User: The target is an Enterobacterales lipoprotein: MQGIVKAVPLLCFLLLGCDPAEKEAPRGSGKTSYVAANLLGYNHMAGTNINWFSVNGYRGHAGGFTCCISLPEKWRPNMQVVVEWEVDPDPFPKNMPPMGTKEFRDYAKDHEANYRHYKAVATIPEYEDSCGLQVHFLPCQQIKVTATCHGPTHPDHPIKDPYRQSEPAQCPQ
The starting antibody Fv, numbered sequentially along each chain, is: VH: EVQLVESGGGLVQPGGSLRLSCAASGFTFDYYWMHWVRQAPGKGLEWVASINPYSGSTYYADSVKGRFTISADTSKNTAYLQMNSLRAEDTAVYYCARDEFPFYLEYWGQGTLVTVSS VL: DIQMTQSPSSLSASVGDRVTITCRASQSISNALAWYQQKPGKAPKLLIYSYSNLQSGVPSRFSGSRSGTDFTLTISSLQPEDFATYYCQQLLNPPLTFGQGTKVEIK

Structure prediction before any mutation:
């Protein structure tokens, strides 16, 4: 019933070396070190909303400050992440019923039933310094990721896809 | 070319209100953060407020929370700072700036002066 | 809230001198630091973004570096036009705080 609560204090005492360091990931220099970084979402699509996305279970928002995930300070080959996201394909509907009514509650159920859910594995490209993990949402449910220290319109930003795109009539298979 | 032009500054009595505008041109208002930064005469820079016009997310310095409201009108490429319950310590030049996220205020307007005195 | 402690508050130096200005964050801000230059009566101008990246059009005598929570702006050979006040800013998390500024005077 109260199961784990007593174990937490006892576990701490039993682990005589309870380290006061908050982040028990990498130890000092010469090992993998991690930096706190923003998780950033960039929606390149017109007329849709990214309700949420996650990277290895850590939630982010398109267009908000999301601090912080941990990234390795030094890049290594084959750094992969699992990205999940939810799309609202019609975030600004006309004729929304007044809030607090039955019509609104029925509308909201139907609206949420139209949300789309996606999942993909992405490889983080090489970076020299990490300045946050950017997830870019593209047509046909494609994504690109980067940890660049440049903003999206900087000439050295690796993702050149335009913003405010529409879905093509047919998506490539 | 990117341009930011602030307007709406002036002299106002304590307890009064003022609305600042930051008209943007030379870029689309998509994923850019807009910021207000102020500088009291002879003092340093103080961040005031930020908005992402796409998401509507807003953030405020503690010194202005509850009194100032940042907003944006993407159809007009304009950000606003509504300043209510003004105090003498709000006297400053107010700059707007564009953030090309991540992590820097790349373009700044020329500033508009707000003077709060009796 | 993240405090940015900038030092020195002012300095005087000769043309050709190497000048360093430091900014210490009260907690980790990763690489999310920018440096600005402000001349009297003008808006601030971005010099360095993401702690070490030189903004386009900024002379190569300016550089930025980091050691933990200590960030340094260096001017390798001070020029007369470098008379200005310099500010750091953290941009990891709101409030997006500035350092207090460093006034650089040319002898």
């Amino acid at each position: 019933m109260q199961g784990i609560v007593k174990a937490v204090p006892l576990l701490c005492f039993l682990l005589l070396g309870c380290d006061p360091a908050e982040k028990e990931a990498p130890r000092g220099s010469g090992k993998t070190s991690y930096v706190a970084a923003n998780l950033l979402g960039y929606n390149h699509m017109a007329g849709t909303n990214i309700n949420w996305f996650s990277v290895n279970g850590y939630r982010g928002h398109a267009g908000g400050f999301t601090c912080c995930i941990s990234l390795p300070e030094k890049w290594r080959p084959n750094m992969q992440v699992v990205v999940e996201w939810e799309v609202d394909p019609d975030p600004f509907p006309k004729n929304m019923p007044p809030m607090g009514t039955k019509e609104f509650r029925d509308y909201a159920k139907d609206h949420e039933a139209n949300y789309r859910h996606y999942k993909a594995v992405a490889t983080i490209p090489e970076y020299e310094d990490s300045c946050g993990l950017q997830v870019h949402f593209l047509p046909c449910q494609q994504i690109k990721v980067t940890a660049t220290c440049h903003g999206p319109t900087h000439p050295d930003h690796p993702i050149k896809d335009p913003y405010r795109q529409s879905e093509p009539a047919q998506c490539p298979q | 070319e990117v341009q930011l032009v602030e307007s709406g500054g002036g002299l106002v009595q304590p307890g009064g209100s003022l609305r600042l505008s930051c008209a943007a041109s030379g870029f689309t208002f998509d994923y850019y953060w807009m910021h207000w930064v102020r500088q009291a005469p002879g003092k340093g820079l103080e961040w005031v407020a930020s908005i992402n016009p796409y998401s509507g997310s807003t953030y405020y310095a503690d010194s202005v929370k509850g009194r100032f409201t940042i907003s944006a009108d993407t159809s007009k490429n304009t950000a606003y700072l509504q300043m209510n319950s003004l105090r003498a310590e709000d006297t400053a030049v107010y700059y707007c700036a564009r953030d090309e996220f991540p992590f820097y205020l790349e373009y700044w307007g020329q500033g508009t002066l707000v003077t709060v005195s009796s | 809230d993240i405090q940015m402690t900038q030092s020195p508050s002012s300095l005087s130096a000769s043309v050709g001198d190497r000048v360093t200005i430091t900014c210490r964050a009260s907690q980790s801000i990763s690489n999310a630091l920018a440096w600005y230059q402000q001349k009297p009566g003008k808006a601030p101008k971005l010099l360095i973004y993401s702690y070490s990246n030189l903004q386009s059009g900024v002379p190569s005598r300016f550089s930025g570096s980091r050691s933990g929570t200590d960030f340094t702006l260096t001017i390798s050979s001070l020029q007369p036009e470098d008379f200005a006040t310099y500010y750091c800013q953290q941009l990891l998390n709101p409030p997006l705080t500035f350092g207090q500024g460093t006034k650089v005077e040319i002898k």

Reply: All structures and binding effects here are computed predictions, not measurements.

User: Heavy-chain F101 touches target N38, L40 and F65, and its backbone hydrogen-bonds to Y42. How would F101L change the interaction?

Reply: It is predicted to weaken it greatly, leaving no reliable bound structure. Leucine is also hydrophobic, but may not replace the ring's broad face.

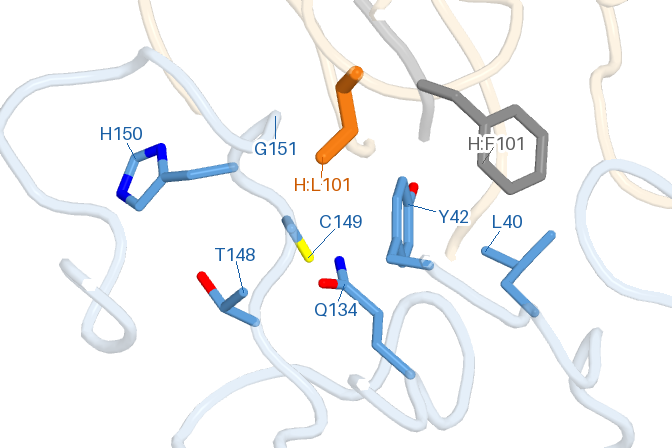
Heavy-chain F101L near target L40, Y42 and Q134, with the old side chain gray, the new one orange and target residues blue. The close-ups each come from a single predicted structure, whose polar contacts are dashed; only those that persist from model to model count as bonds in the text.

User: Heavy-chain Y32 grazes target T153, and heavy-chain S57 grazes G63 and G64. Light-chain A32 has no stable contact, and light-chain S52 brushes D129. Does heavy-chain Y32H/S57Y with light-chain A32F/S52K impair binding?

Reply: No, it improves predicted binding and becomes the best design so far. Heavy-chain Y57 hydrogen-bonds to target H61 and covers G63 and G64, while H32 makes no lasting contact. Light-chain F32 meets target N38 and C131, and K52 forms a salt bridge with D129. The added surface and charge pairing probably help, though no edit is isolated.

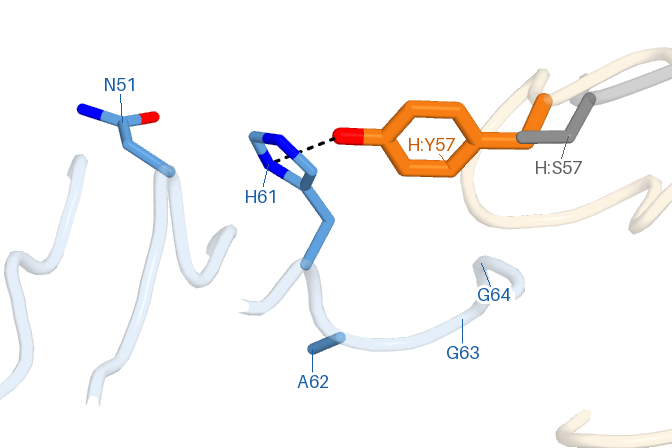
Heavy-chain S57Y beside target H61, G63 and G64.

User: Light-chain L92 rests on target C67 and C68, with a backbone hydrogen bond to N38. Can you tell me if L92I makes a weaker binder?

Reply: Yes, a much weaker one in the prediction, with no dependable placement on the target. Isoleucine branches closer to the backbone, which might disturb that hydrogen bond or the loop's fit.

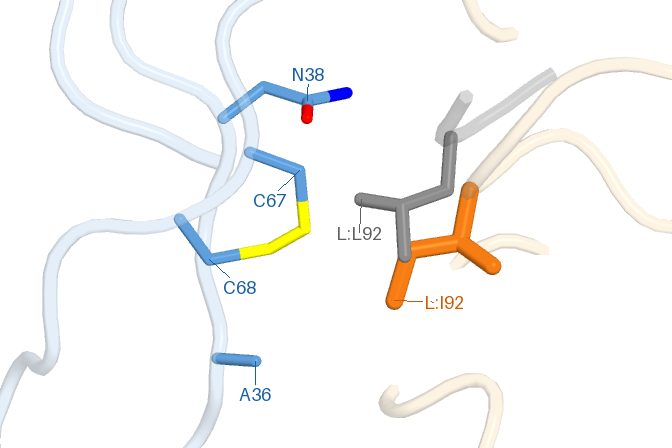
Light-chain L92I near target N38, C67 and C68.

User: Heavy-chain Y57 covers target H61, G63 and G64, and heavy-chain F103 touches F65. Light-chain F32 meets N38 and C131, and light-chain K52 pairs with D129. Would one anticipate heavy-chain Y57S/F103T with light-chain F32A/K52S to bind less well than the best design so far?

Reply: Yes, far weaker binding is predicted, and the complex becomes uncertain. Removing aromatic surface and a salt bridge together probably costs too much, but the blame cannot be divided.

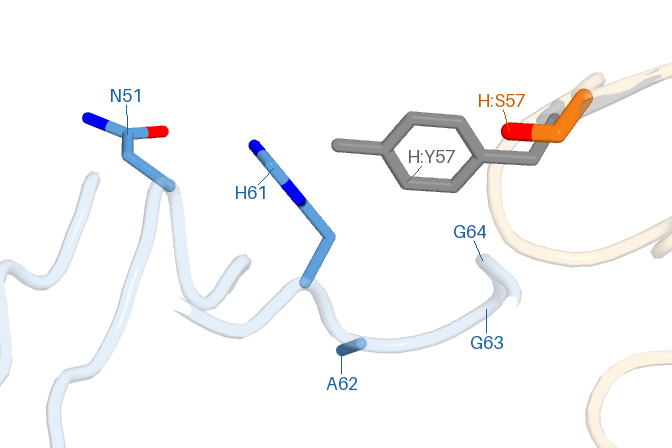
Heavy-chain Y57S beside target H61, G63 and G64.

User: Light-chain S30 brushes target A36 and S130, and light-chain K52 pairs with D129. After S30N/K52Y, does the binder attach better?

Reply: No, it is modelled to attach far less well, without a trustworthy binding position. Tyrosine cannot supply the charge that complements target D129, a plausible cause, though S30N may contribute.

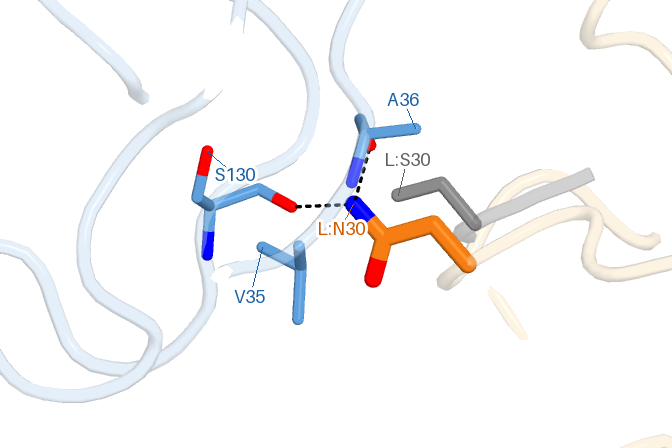
Light-chain S30N near target V35, A36 and S130.

User: Heavy-chain N52 touches target G63 and light-chain S50 touches C149, each hydrogen-bonding to the target's backbone. If we make heavy-chain N52Y with light-chain S50P, do we lose affinity?

Reply: Yes, predicted affinity falls sharply. Heavy-chain Y52 still touches target G63, and light-chain P50 meets C131 and C149, but both hydrogen bonds disappear. Heavy-chain W33 also loses target F65. Nonpolar contact apparently fails to make up for these losses.

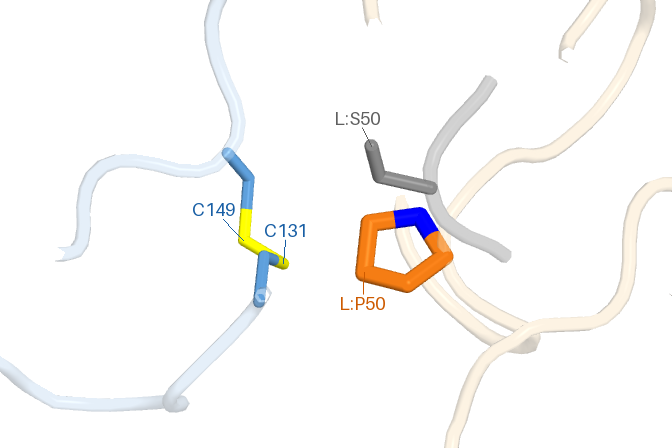
Light-chain S50P beside target C131 and C149.

User: Heavy-chain Y59 lies against target F65 and hydrogen-bonds to its backbone, while heavy-chain P102 touches L40. How would Y59K/P102F change the interaction?

Reply: It is expected to weaken it greatly, and no credible complex emerges. Lysine gives up an aromatic contact, while replacing proline adds bulk and may loosen the loop. Either could be responsible.

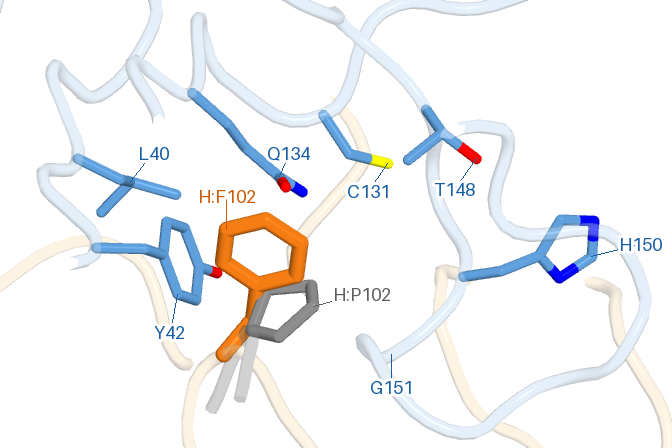
Heavy-chain P102F, overlaid on the earlier design's pose, near target L40, Y42 and Q134.

User: Heavy-chain Y31 touches target Y42, P152 and Y163, and light-chain F32 touches N38 and C131. Does heavy-chain Y31D with light-chain F32N impair binding?

Reply: No, computed binding improves, making this the best design so far. Heavy-chain D31 forms a salt bridge with target R164, and light-chain N32 keeps the C131 contact. Heavy-chain F103 also gains target L40. The charge pair may help, though the edits are not separated, and neither ring seems essential.

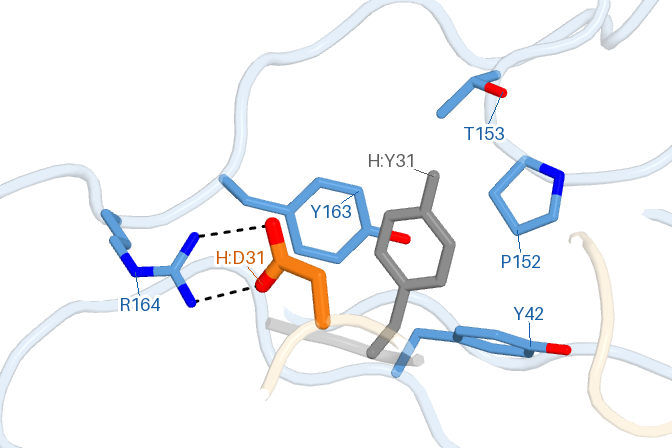
Heavy-chain Y31D near target Y42, Y163 and R164.

User: Heavy-chain D30 grazes target R164, and heavy-chain F101 now touches Y42 and P152. Light-chain N31 touches D129 and hydrogen-bonds to the S130 backbone, while light-chain L96 meets F65. Can you tell me if heavy-chain D30Q/F101P with light-chain N31L/L96S makes a weaker binder?

Reply: Yes, a weaker predicted binder. Heavy-chain Q30 still grazes target R164, and P101 only skims Y42, G151 and P152. Light-chain L31 touches target D129 and C131 without the hydrogen bond, and S96 loses F65. These losses plausibly add up.

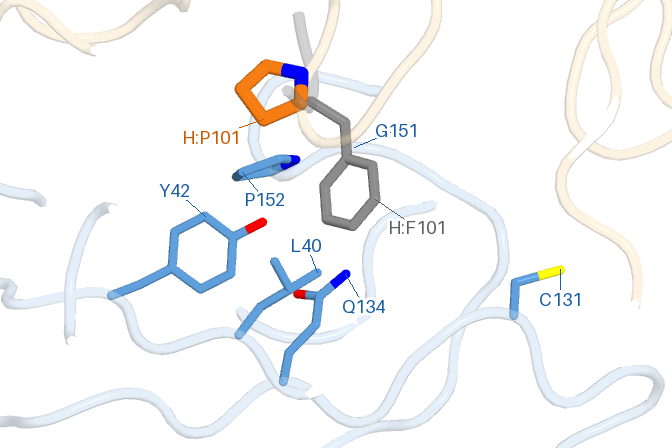
Heavy-chain F101P near target Y42, G151 and P152.

User: Heavy-chain S55 touches target G63 and hydrogen-bonds to its backbone. Would one anticipate S55W to bind less well than the best design so far?

Reply: No, better binding is predicted, and this variant is carried forward. W55 lies against target G41, I50, F53 and G63 and hydrogen-bonds to the G41 backbone. Tryptophan probably fills a hydrophobic patch beyond serine's reach. Elsewhere, heavy-chain F29 gains target Y42, P152 and T153, while heavy-chain D31 loses R164 and heavy-chain N52 loses G63.

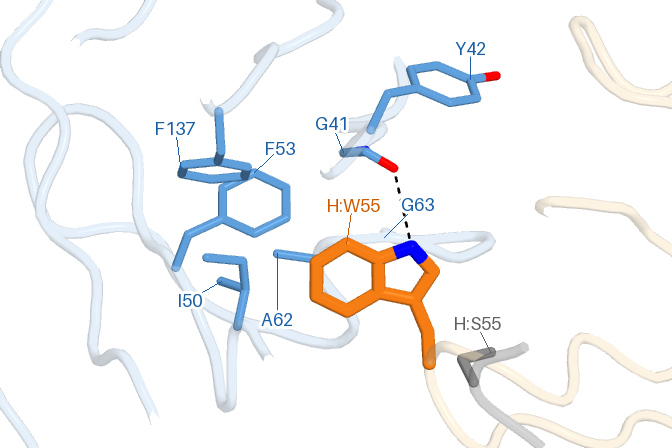
Heavy-chain S55W among target G41, I50, F53 and G63.

User: Heavy-chain Y54 rests on target N49 and hydrogen-bonds to N43, N49 and the I50 backbone. After Y54K, does the binder attach better?

Reply: No, it is predicted to attach far less well. K54 merely brushes target N43, and heavy-chain F29 loses its new contacts. This uncharged polar patch seems to suit a ring with a hydroxyl better than a flexible, charged chain.

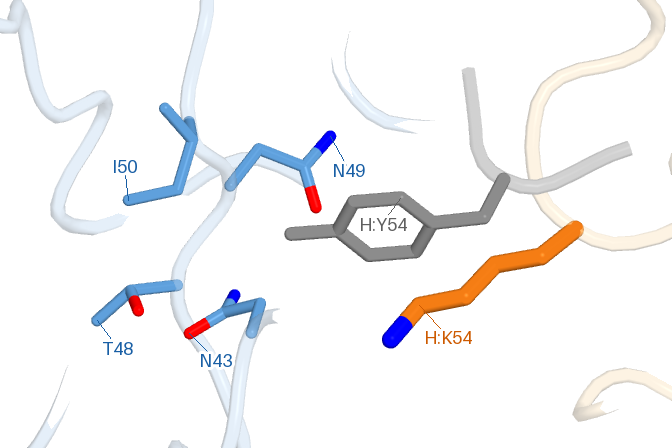
Heavy-chain Y54K near target N43, N49 and I50.

User: Heavy-chain Y57 now spans target H61 through G64 and hydrogen-bonds to the A62 backbone. If we make Y57S alone, do we lose affinity?

Reply: Yes, modelled affinity falls steeply. S57 hydrogen-bonds to the target's G63 backbone but no longer covers the loop. Glycines leave the backbone exposed, which probably rewards a flat ring lying across it.

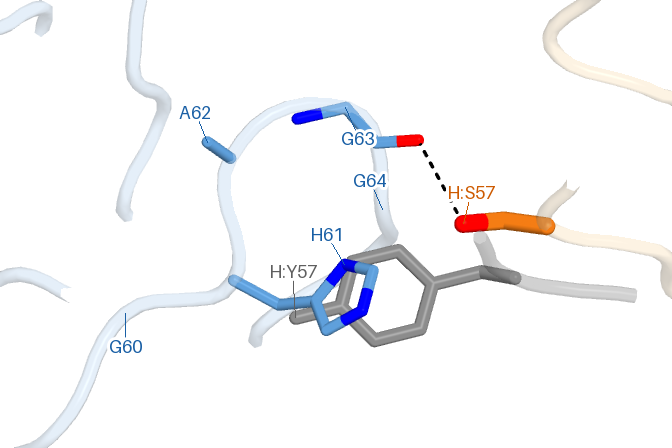
Heavy-chain Y57S beside target H61, A62, G63 and G64.

User: Heavy-chain Y57 covers that loop, and light-chain Y51 touches and hydrogen-bonds to target D129. How would heavy-chain Y57M with light-chain Y51E change the interaction?

Reply: It is predicted to weaken it greatly. Heavy-chain M57 touches only target G64, and light-chain E51 has no stable contact. Methionine seems a poor substitute for the ring, and target D129 may repel glutamate, but their shares are unknown.

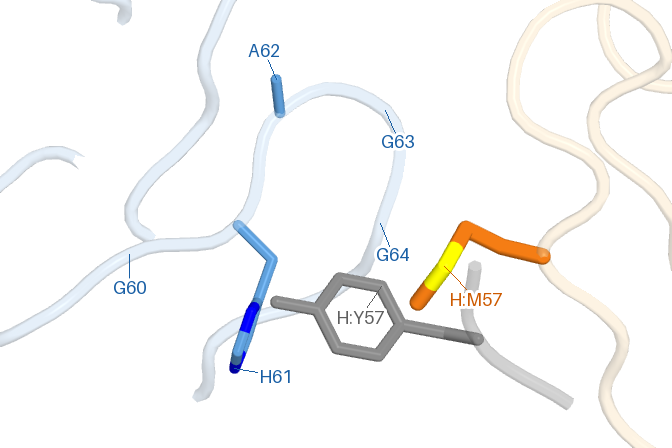
Heavy-chain Y57M beside target H61, A62, G63 and G64.

User: Heavy-chain D30 now forms a salt bridge with target R164, while heavy-chain Y104 has no lasting contact. Does D30S/Y104D impair binding?

Reply: Yes, predicted binding is impaired. S30 only grazes target R164, and D104 makes no stable contact. The lost charge pair may matter, although heavy-chain D31 takes up R164, so the contacts explain this only partly.

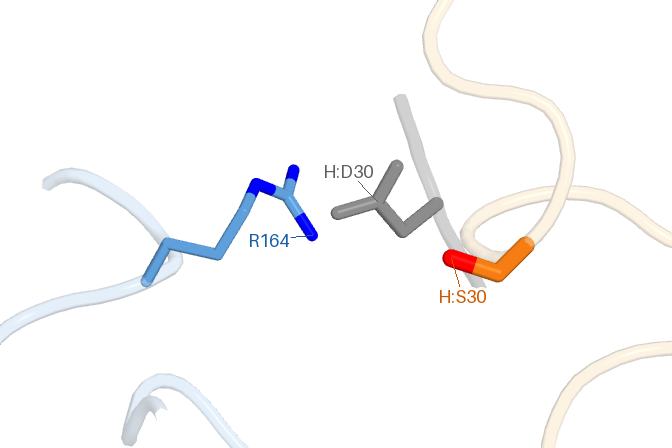
Heavy-chain D30S beside target R164.

User: Light-chain P94 sits against target F65. Can you tell me if P94V makes a weaker binder?

Reply: Yes, a much weaker one by prediction. V94 loses target F65, perhaps because proline's rigid ring both meets that side chain and shapes the binder's loop. Heavy-chain F29 also loses contacts, as in every variant since S55W, so that change is not specific to this edit.

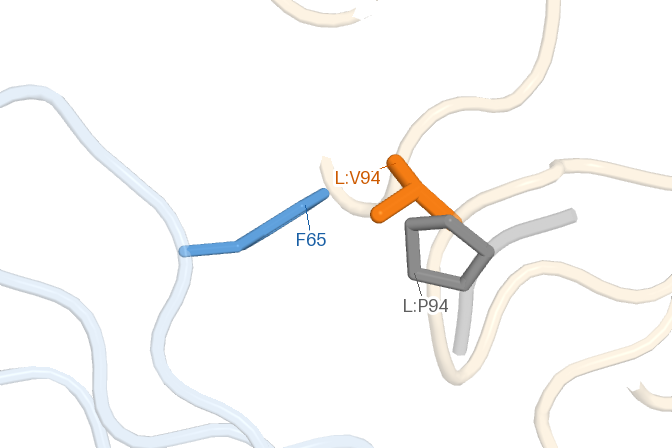
Light-chain P94V beside target F65.

User: Which design is best overall, and what does this target want?

Reply: The best carries heavy-chain Y31D/Y32H/S55W/S57Y and light-chain A32N/S52K. It is predicted to bind far better than the start, with a confidently modelled interface.

Its sequence is: VH: EVQLVESGGGLVQPGGSLRLSCAASGFTFDDHWMHWVRQAPGKGLEWVASINPYWGYTYYADSVKGRFTISADTSKNTAYLQMNSLRAEDTAVYYCARDEFPFYLEYWGQGTLVTVSS VL: DIQMTQSPSSLSASVGDRVTITCRASQSISNNLAWYQQKPGKAPKLLIYSYKNLQSGVPSRFSGSRSGTDFTLTISSLQPEDFATYYCQQLLNPPLTFGQGTKVEIK

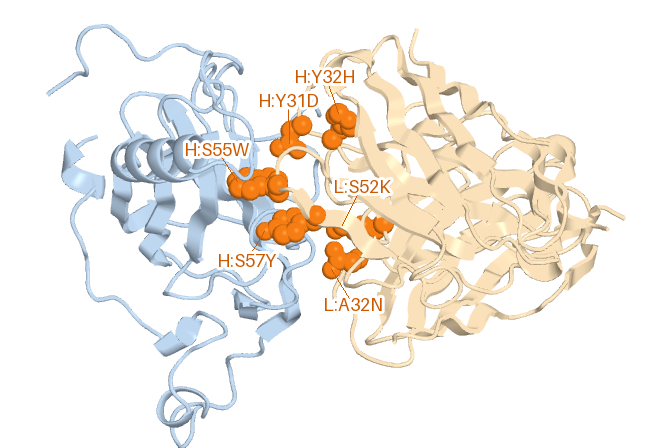
The final complex, with the target pale blue, the binder pale orange and side chains that differ from the start as orange spheres.

The predictions favor heavy-chain aromatics: Y54 at target N43 and N49, W55 against I50 and F53, Y57 across H61 through G64, and F101 near L40 and P152. In the light chain they favor L92, whose backbone meets target N38, and P94 against F65. Single edits support each of these choices.

With less certainty, from combined edits and contacts, they favor light-chain K52 and Y51 at the target's acidic E128 and D129, and an acidic heavy-chain residue near R164. Light-chain N31 and S50 offer compact hydrogen bonds to the target backbone, while heavy-chain W33, Y59 and F103 and light-chain L96 help enclose target F65.

The predictions argue against replacing the key rings with small or flexible side chains, placing negative charge near target D129, and giving up backbone hydrogen bonds for bulk alone. Even mild-looking swaps, such as heavy-chain F101L or light-chain L92I, carry a large predicted cost.